Engineer: The target is a DUF1844 domain-containing protein from a Planctomycetota bacterium.

Target sequence: MACILPTLLHRASKGVIMSDASSALPEANFLTFCSGLCTQALMQLGEVPFPDSGQRQENLPFARYTIDILCILREKTQGNLTQEERSYLDAAIEDLQTRMAQKQS

Starting nanobody, numbered sequentially: QVQLQESGGGLVQAGGSLKLSCTASGLRIRIYGMGWFRQIARKKREFVASIGIPGDDTNYLDSVKGRFIISRDDAKNTLYLQMNSLKPEDTAVYYCAAGPGYEARTDPEEYDYWGQGTQVTVSS

The predicted pose of the binder on its target:
């Protein structure tokens, strides 16, 4: 699980929000959580650089694992999402699965 | 095969208006923060406007605030920039950009996908 160790180095963006005090912090919500997983999957697909190294590196088994987690979240939350949350999660899974398929061809 | 394609640029007189469009293929903008940047030759790209995933999370360069309006149509997979009250200093190549995350970002290094750019020229 490469995302856990780089996540500790991800502190800078979150810490700056607390010290800035420019606006209220966004509420912790399901969409922000899922967006974090999408970003992680894109990093693991080599589409987005890792924040600690600034490097793009592909790791397809980890990307598949992260995409599978999003699919599990969709299943476990079935019937309990707002329309916006369902729309986001469906779009995220579709986008990431398409990219995964292109990487494996 | 992600492609961002800008359109709507051109020549316009000062005080006029243009609407830029950016249509994406190979990604669903619904899950990306989007932005517009501009560049005059051999200068670094300047932030213009950005929009987050709820479409009311926006940021603007101070000099365009009140004149430019960024918007997104996720169903059409298209980002827009309505540019009003154009001035000669708005002359530049305008780029569409997409990056993961929920927030409207202003740093070009936060964006991973870029269009080819469209020229906007504002005559005095």
């Amino acid at each position: 699980m490469a995302c856990i160790l780089p996540t500790l180095l991800h502190r800078a963006s979150k810490g700056v929000i607390m010290s800035d005090a420019s606006s209220a912090l966004p509420e912790a919500n399901f969409l922000t959580f899922c967006s974090g997983l999408c970003t992680q999957a894109l990093m693991q697909l080599g589409e987005v650089p890792f924040p600690d190294s600034g490097q793009r590196q592909e790791n397809l088994p980890f990307a598949r694992y992260t995409i599978d987690i999003l699919c599990i979240l969709r299943e476990k939350t079935q019937g309990n999402l707002t329309q916006e949350e369902r729309s986001y999660l469906d779009a995220a899974i579709e986008d990431l699965q398409t990219r995964m398929a292109q990487k494996q061809s | 095969q992600v492609q961002l394609q800008e359109s709507g640029g051109g020549l316009v007189q000062a005080g006029g208006s243009l609407k830029l469009s950016c249509t994406a293929s190979g990604l669903r903008i619904r899950i990306y923060g989007m932005g517009w940047f501009r560049q005059i030759a051999r200068k670094k790209r300047e932030f213009v406007a950005s929009i987050g995933i709820p479409g009311d999370d926006t940021n603007y360069l101070d000099s365009v605030k009140g004149r430019f309006i960024i918007s997104r149509d996720d169903a059409k997979n298209t980002l827009y920039l309505q540019m009003n009250s154009l001035k000669p200093e708005d002359t530049a190549v305008y780029y569409c950009a997409a990056g993961p995350g929920y927030e409207a970002r202003t740093d070009p290094e936060e964006y991973d996908y870029w269009g080819q750019g469209t020229q906007v020229t504002v005559s005095s």

Analyst: All structures and binding effects here are computed, and only experiments could confirm them.

Engineer: What does Y32L/G101T do? In the binder's CDR1, Y32 lies against target L42 and hydrogen-bonds to D95 and R99. G101, in CDR3, grazes target S35 and T39.

Analyst: It scores far below the start, with no reliable binding mode. Leucine cannot make tyrosine's hydrogen bonds, and threonine may crowd the loop, but either could be responsible.

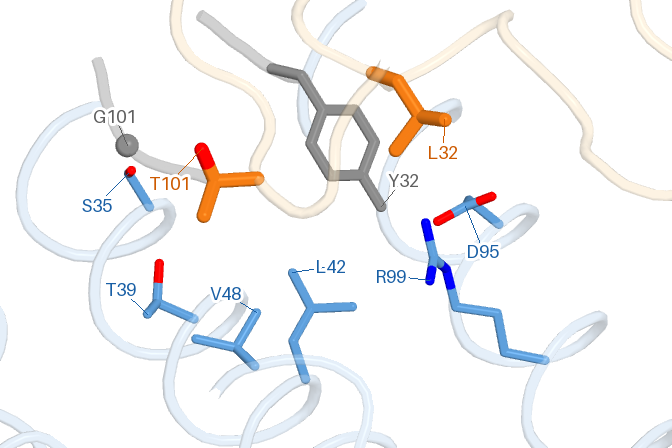
Y32L/G101T near target T39, L42, D95 and R99, with old side chains gray, new ones orange and target residues blue. Dashes in these pictures mark polar contacts in a single prediction; the text counts only contacts that most of the models share.

Engineer: And I53L/E103D? I53, in CDR2, rests on target Y88, while E103, in CDR3, skims target P26.

Analyst: Predicted affinity increases, making this the current lead. L53 still meets Y88, and D103 brushes target S13. These contacts don't explain the gain.

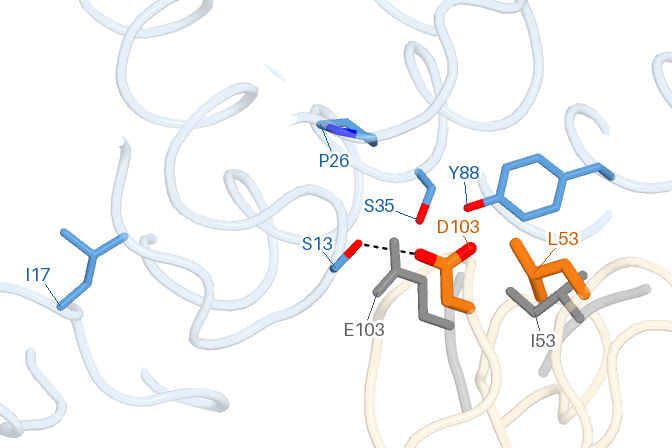
I53L/E103D with target S13, P26 and Y88.

Engineer: How about E110G/D112S/Y113D in CDR3? On the target, E110 grazes K14, D112 contacts V48 and salt-bridges R56, and Y113 hydrogen-bonds to E47 and R99.

Analyst: The predicted effect is negative. D113 pairs with R99 and binder G101 gains a backbone hydrogen bond to target T39, but the pose shifts. The R56 bridge and L53's contact with target Y88 disappear, perhaps outweighing those gains.

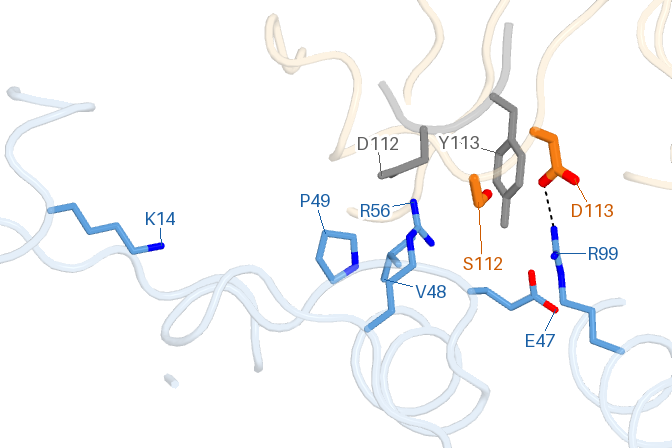
D112S/Y113D with target E47, V48, R56 and R99.

Engineer: What about P100G? This CDR3 proline nestles against target T39, L42 and V48.

Analyst: It underperforms badly in silico. The binder shifts, and glycine only skims T39. Proline probably both fills this largely nonpolar patch and stiffens the loop.

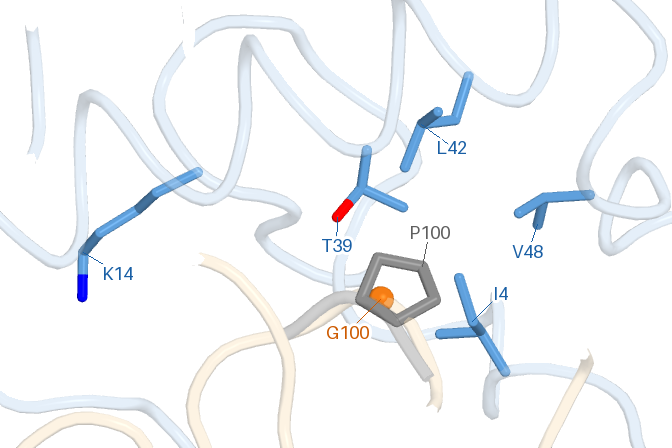
P100G with target T39, L42 and V48.

Engineer: And R28K in CDR1, where arginine makes a backbone hydrogen bond to target D95?

Analyst: That is predicted to be neutral, so the current lead stays. Lysine keeps the bond, touches target A91, E94 and D95, and salt-bridges E94. Binder Y32 loses its hydrogen bond to D95, possibly offsetting this.

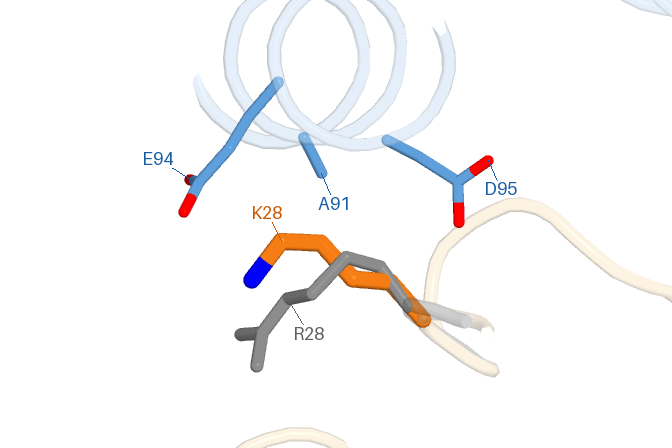
R28K with target A91, E94 and D95.

Engineer: What happens with R30L/I31W/Y111L? In CDR1, R30 hydrogen-bonds to target S87 and the E84 backbone while lying along Y88 and A91. I31 contacts target Y88, A91, A92 and D95. Y111, in CDR3, has no lasting contact.

Analyst: The variant scores far below the current lead and cannot be placed reliably. Lost arginine hydrogen bonds or an oversized tryptophan could each account for that.

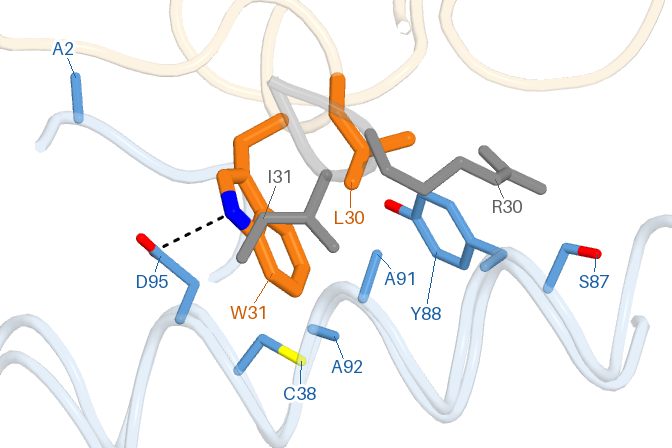
R30L/I31W with target S87, Y88, A91, A92 and D95.

Engineer: And P54T/Y102L/T106V? P54, in CDR2, grazes target E84. In CDR3, Y102 touches target L31 and T32 and makes a backbone hydrogen bond to S35, while T106 has no persistent contact.

Analyst: This is predicted to be beneficial and becomes the current lead. L102 fits against target L31, T32, S35 and Y88, while contacts at the other two positions are unchanged. Leucine's packing is a plausible cause, though this variant doesn't isolate it.

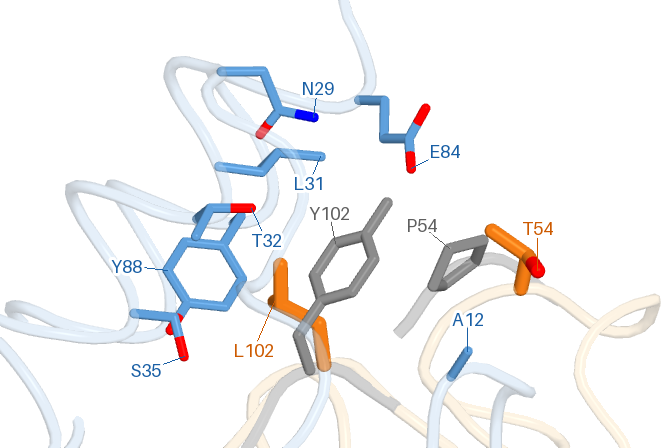
P54T/Y102L with target L31, T32, S35, E84 and Y88.

Engineer: How does R30G/A104L/Y113E fare? R30 holds target E84, S87, Y88 and A91, Y113 bonds to target E47 and R99, and A104, in CDR3, makes no regular contact.

Analyst: Predicted affinity decreases sharply, and no dependable pose emerges. Glycine removes the entire arginine side chain, a likely cost, but the other replacements may contribute.

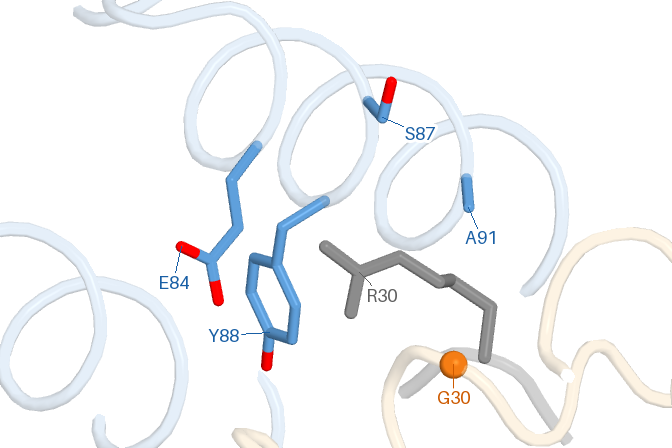
R30G with target E84, S87, Y88 and A91.

Engineer: What about R30K alone, keeping the positive charge beside those same target residues?

Analyst: The predicted effect is strongly negative. Lysine retains only the S87 hydrogen bond, losing the E84 backbone and the packing against Y88 and A91. Charge seems insufficient: arginine's flat guanidinium group reaches farther and offers more hydrogen-bond donors.

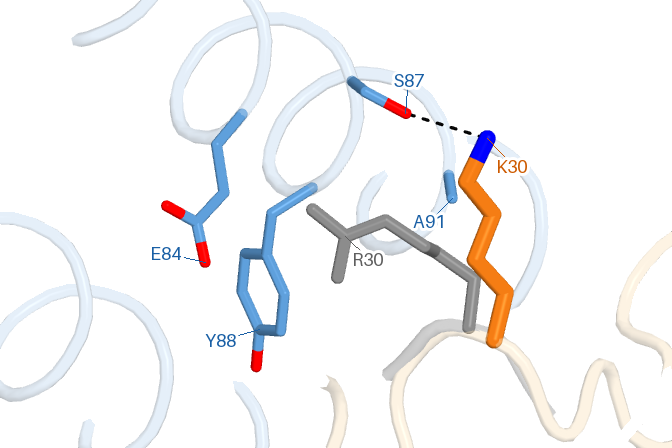
R30K with target E84, S87, Y88 and A91.

Engineer: And G99A, at a CDR3 position with no sustained target contact?

Analyst: It scores level with the current lead and isn't kept. Alanine makes no lasting contact either, so the added methyl seems merely tolerated.

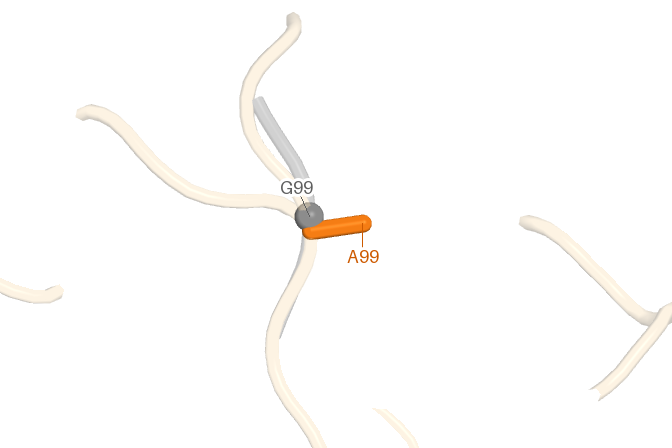
G99A, with no target residue close enough to draw.

Engineer: What does the reversion L102Y do? The leucine touches target L31, T32, S35 and Y88.

Analyst: It underperforms in silico. Tyrosine keeps L31 and T32 but loses S35 and Y88. This isolates a benefit from leucine, whose compact, branched shape probably fits better.

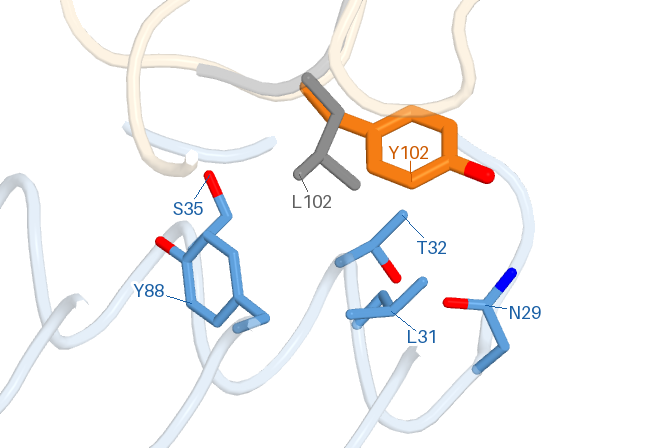
L102Y with target L31, T32, S35 and Y88.

Engineer: How about I31T/N59R? I31 sits against target Y88, A91, A92 and D95, while N59, in CDR2, has no stable contact.

Analyst: The pair is predicted to be deleterious, although binder V2 and E110 gain contacts with target R99 and K14, respectively. T31 loses D95, and R59 finds no partner. Smaller, polar threonine may fill the site less well, though R59 could also matter.

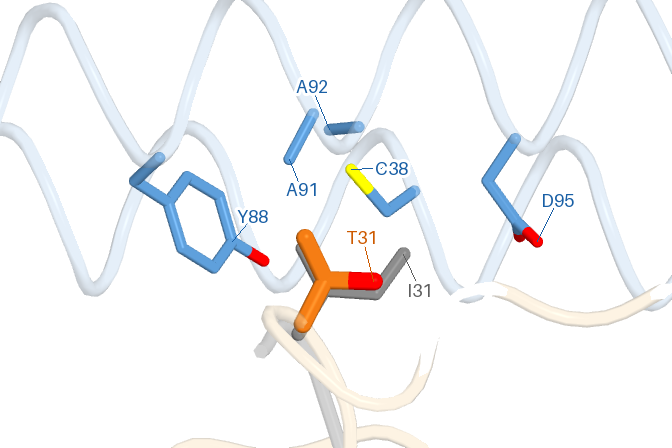
I31T with target Y88, A91, A92 and D95.

Engineer: And D112W/Y113L? D112 leans on target V48, and Y113 hydrogen-bonds to target E47 and R99.

Analyst: Predicted affinity decreases steeply. W112 still meets V48, but L113 loses contact and the pose moves. Binder R28 and Y32 lose their hydrogen bonds to target D95, and Y32 its bond to R99. This charged region probably needs polar partners.

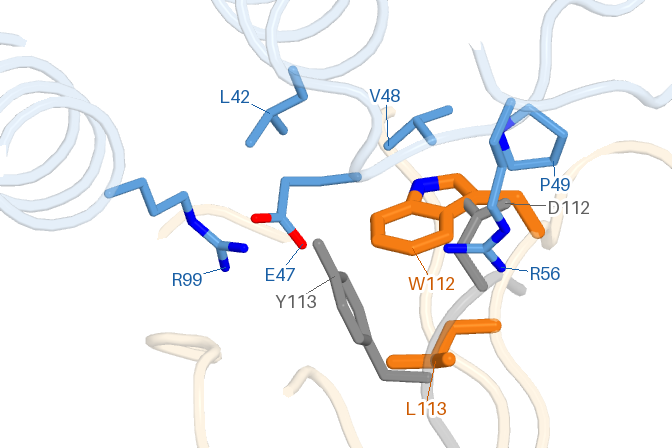
D112W/Y113L with target E47, V48, R56 and R99.

Engineer: What of I31F, where isoleucine meets target Y88, A91, A92 and D95?

Analyst: It scores far below the current lead, with no trustworthy placement. Isoleucine lies close against the helix by two small alanines, so an aromatic ring probably lacks room.

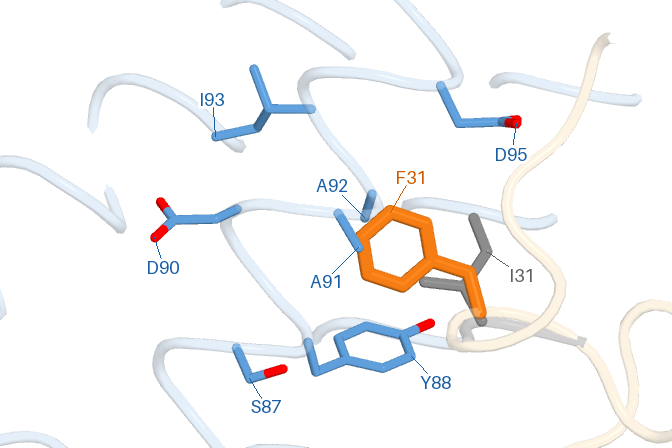
I31F overlaid on the earlier pose, with target Y88, A91, A92 and D95.

Engineer: And Y113D alone, replacing the tyrosine that bonds to target E47 and R99?

Analyst: The predicted effect is positive, and it becomes the current lead. Aspartate salt-bridges R99, apparently outweighing repulsion from nearby E47. Binder V2 also gains contact with R99, and R28 with target D95. The earlier setback with E110G/D112S/Y113D therefore probably came from the accompanying replacements.

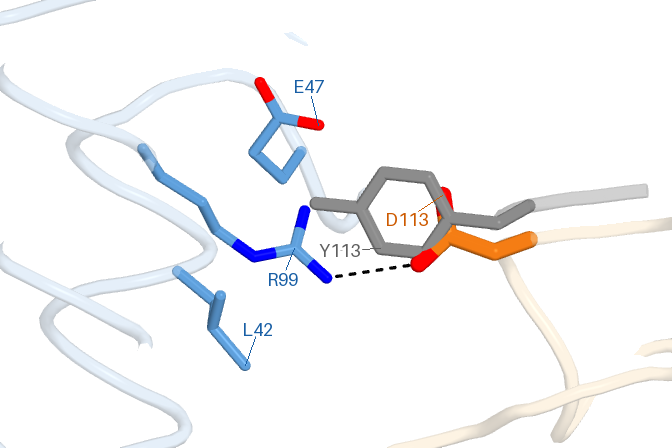
Y113D with target L42, E47 and R99.

Engineer: What about R28L? The arginine rests on target E94 and D95, with a backbone hydrogen bond to D95.

Analyst: Predicted affinity is essentially unchanged, so R28 stays. Leucine keeps those contacts and adds target A91. Binder R30 gains packing against target S87, while V2 loses R99. Since lysine is also tolerated, the backbone bond may matter more than charge.

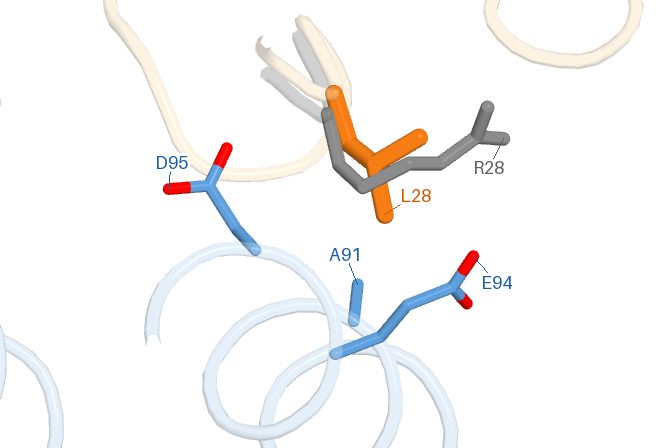
R28L with target A91, E94 and D95.

Engineer: And L27F/D107W/D113T? L27, in CDR1, grazes target D95 and R99. D107, in CDR3, has no lasting contact, and D113 salt-bridges R99.

Analyst: This is predicted to be strongly deleterious. F27 still only grazes the target, and neither W107 nor T113 engages it. Binder V2 loses target R99, and R28 loses E94 and its bond to D95. The missing salt bridge is a likely contributor.

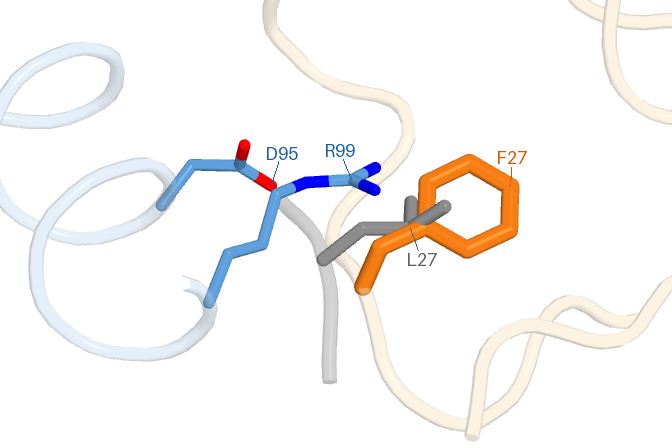
L27F with target D95 and R99.

Engineer: How about L27E/D107T/P108H? L27 skims target D95 and R99, while D107 and P108, in CDR3, make no consistent contact.

Analyst: It underperforms severely in silico, leaving the binding mode uncertain. Glutamate might repel D95, or losing proline might reshape CDR3, but the contacts cannot settle it.

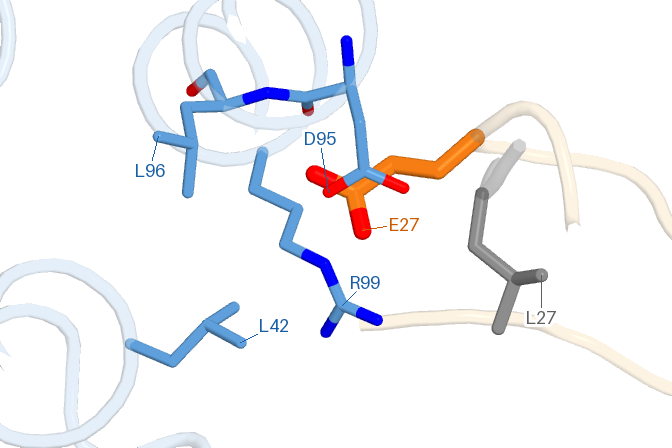
L27E overlaid on the earlier pose, with target L42, D95, L96 and R99.

Engineer: Which design comes out best overall?

Analyst: The one carrying I53L/P54T/Y102L/E103D/T106V/Y113D. It scores far above the start, with a confidently predicted interface.

Final sequence: QVQLQESGGGLVQAGGSLKLSCTASGLRIRIYGMGWFRQIARKKREFVASIGLTGDDTNYLDSVKGRFIISRDDAKNTLYLQMNSLKPEDTAVYYCAAGPGLDARVDPEEYDDWGQGTQVTVSS

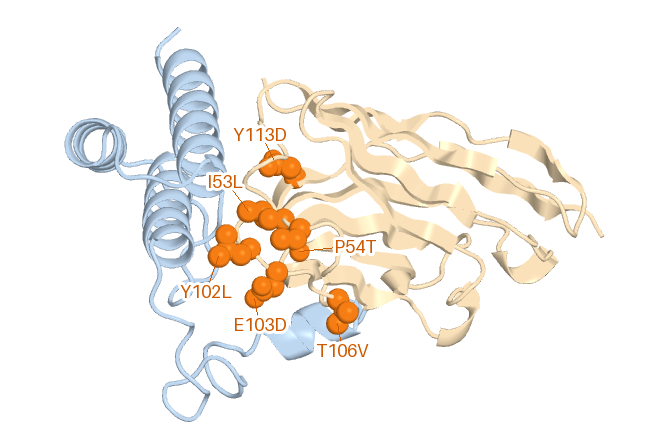
The final complex, with the target pale blue, the binder pale orange and side chains differing from the start as orange spheres.

Engineer: What does this target want from a binder?

Analyst: The predictions favor arginine at binder position 30, hydrogen-bonding to target S87 and the E84 backbone, and a medium aliphatic side chain at 31 against target Y88, A91 and A92. They favor proline at 100 against target T39, L42 and V48, leucine at 102 between target L31 and Y88, and aspartate at 113 facing target R99.

Binder Y32, bonded to target D95 and R99, L53 on target Y88, and D112 beside target V48 and R56 also look worth keeping, though none is changed alone. Binder position 28 accepts arginine, lysine or leucine.

The predictions argue against aromatic bulk at binder position 31, even lysine at 30, glycine at 100, and making 112 and 113 hydrophobic together.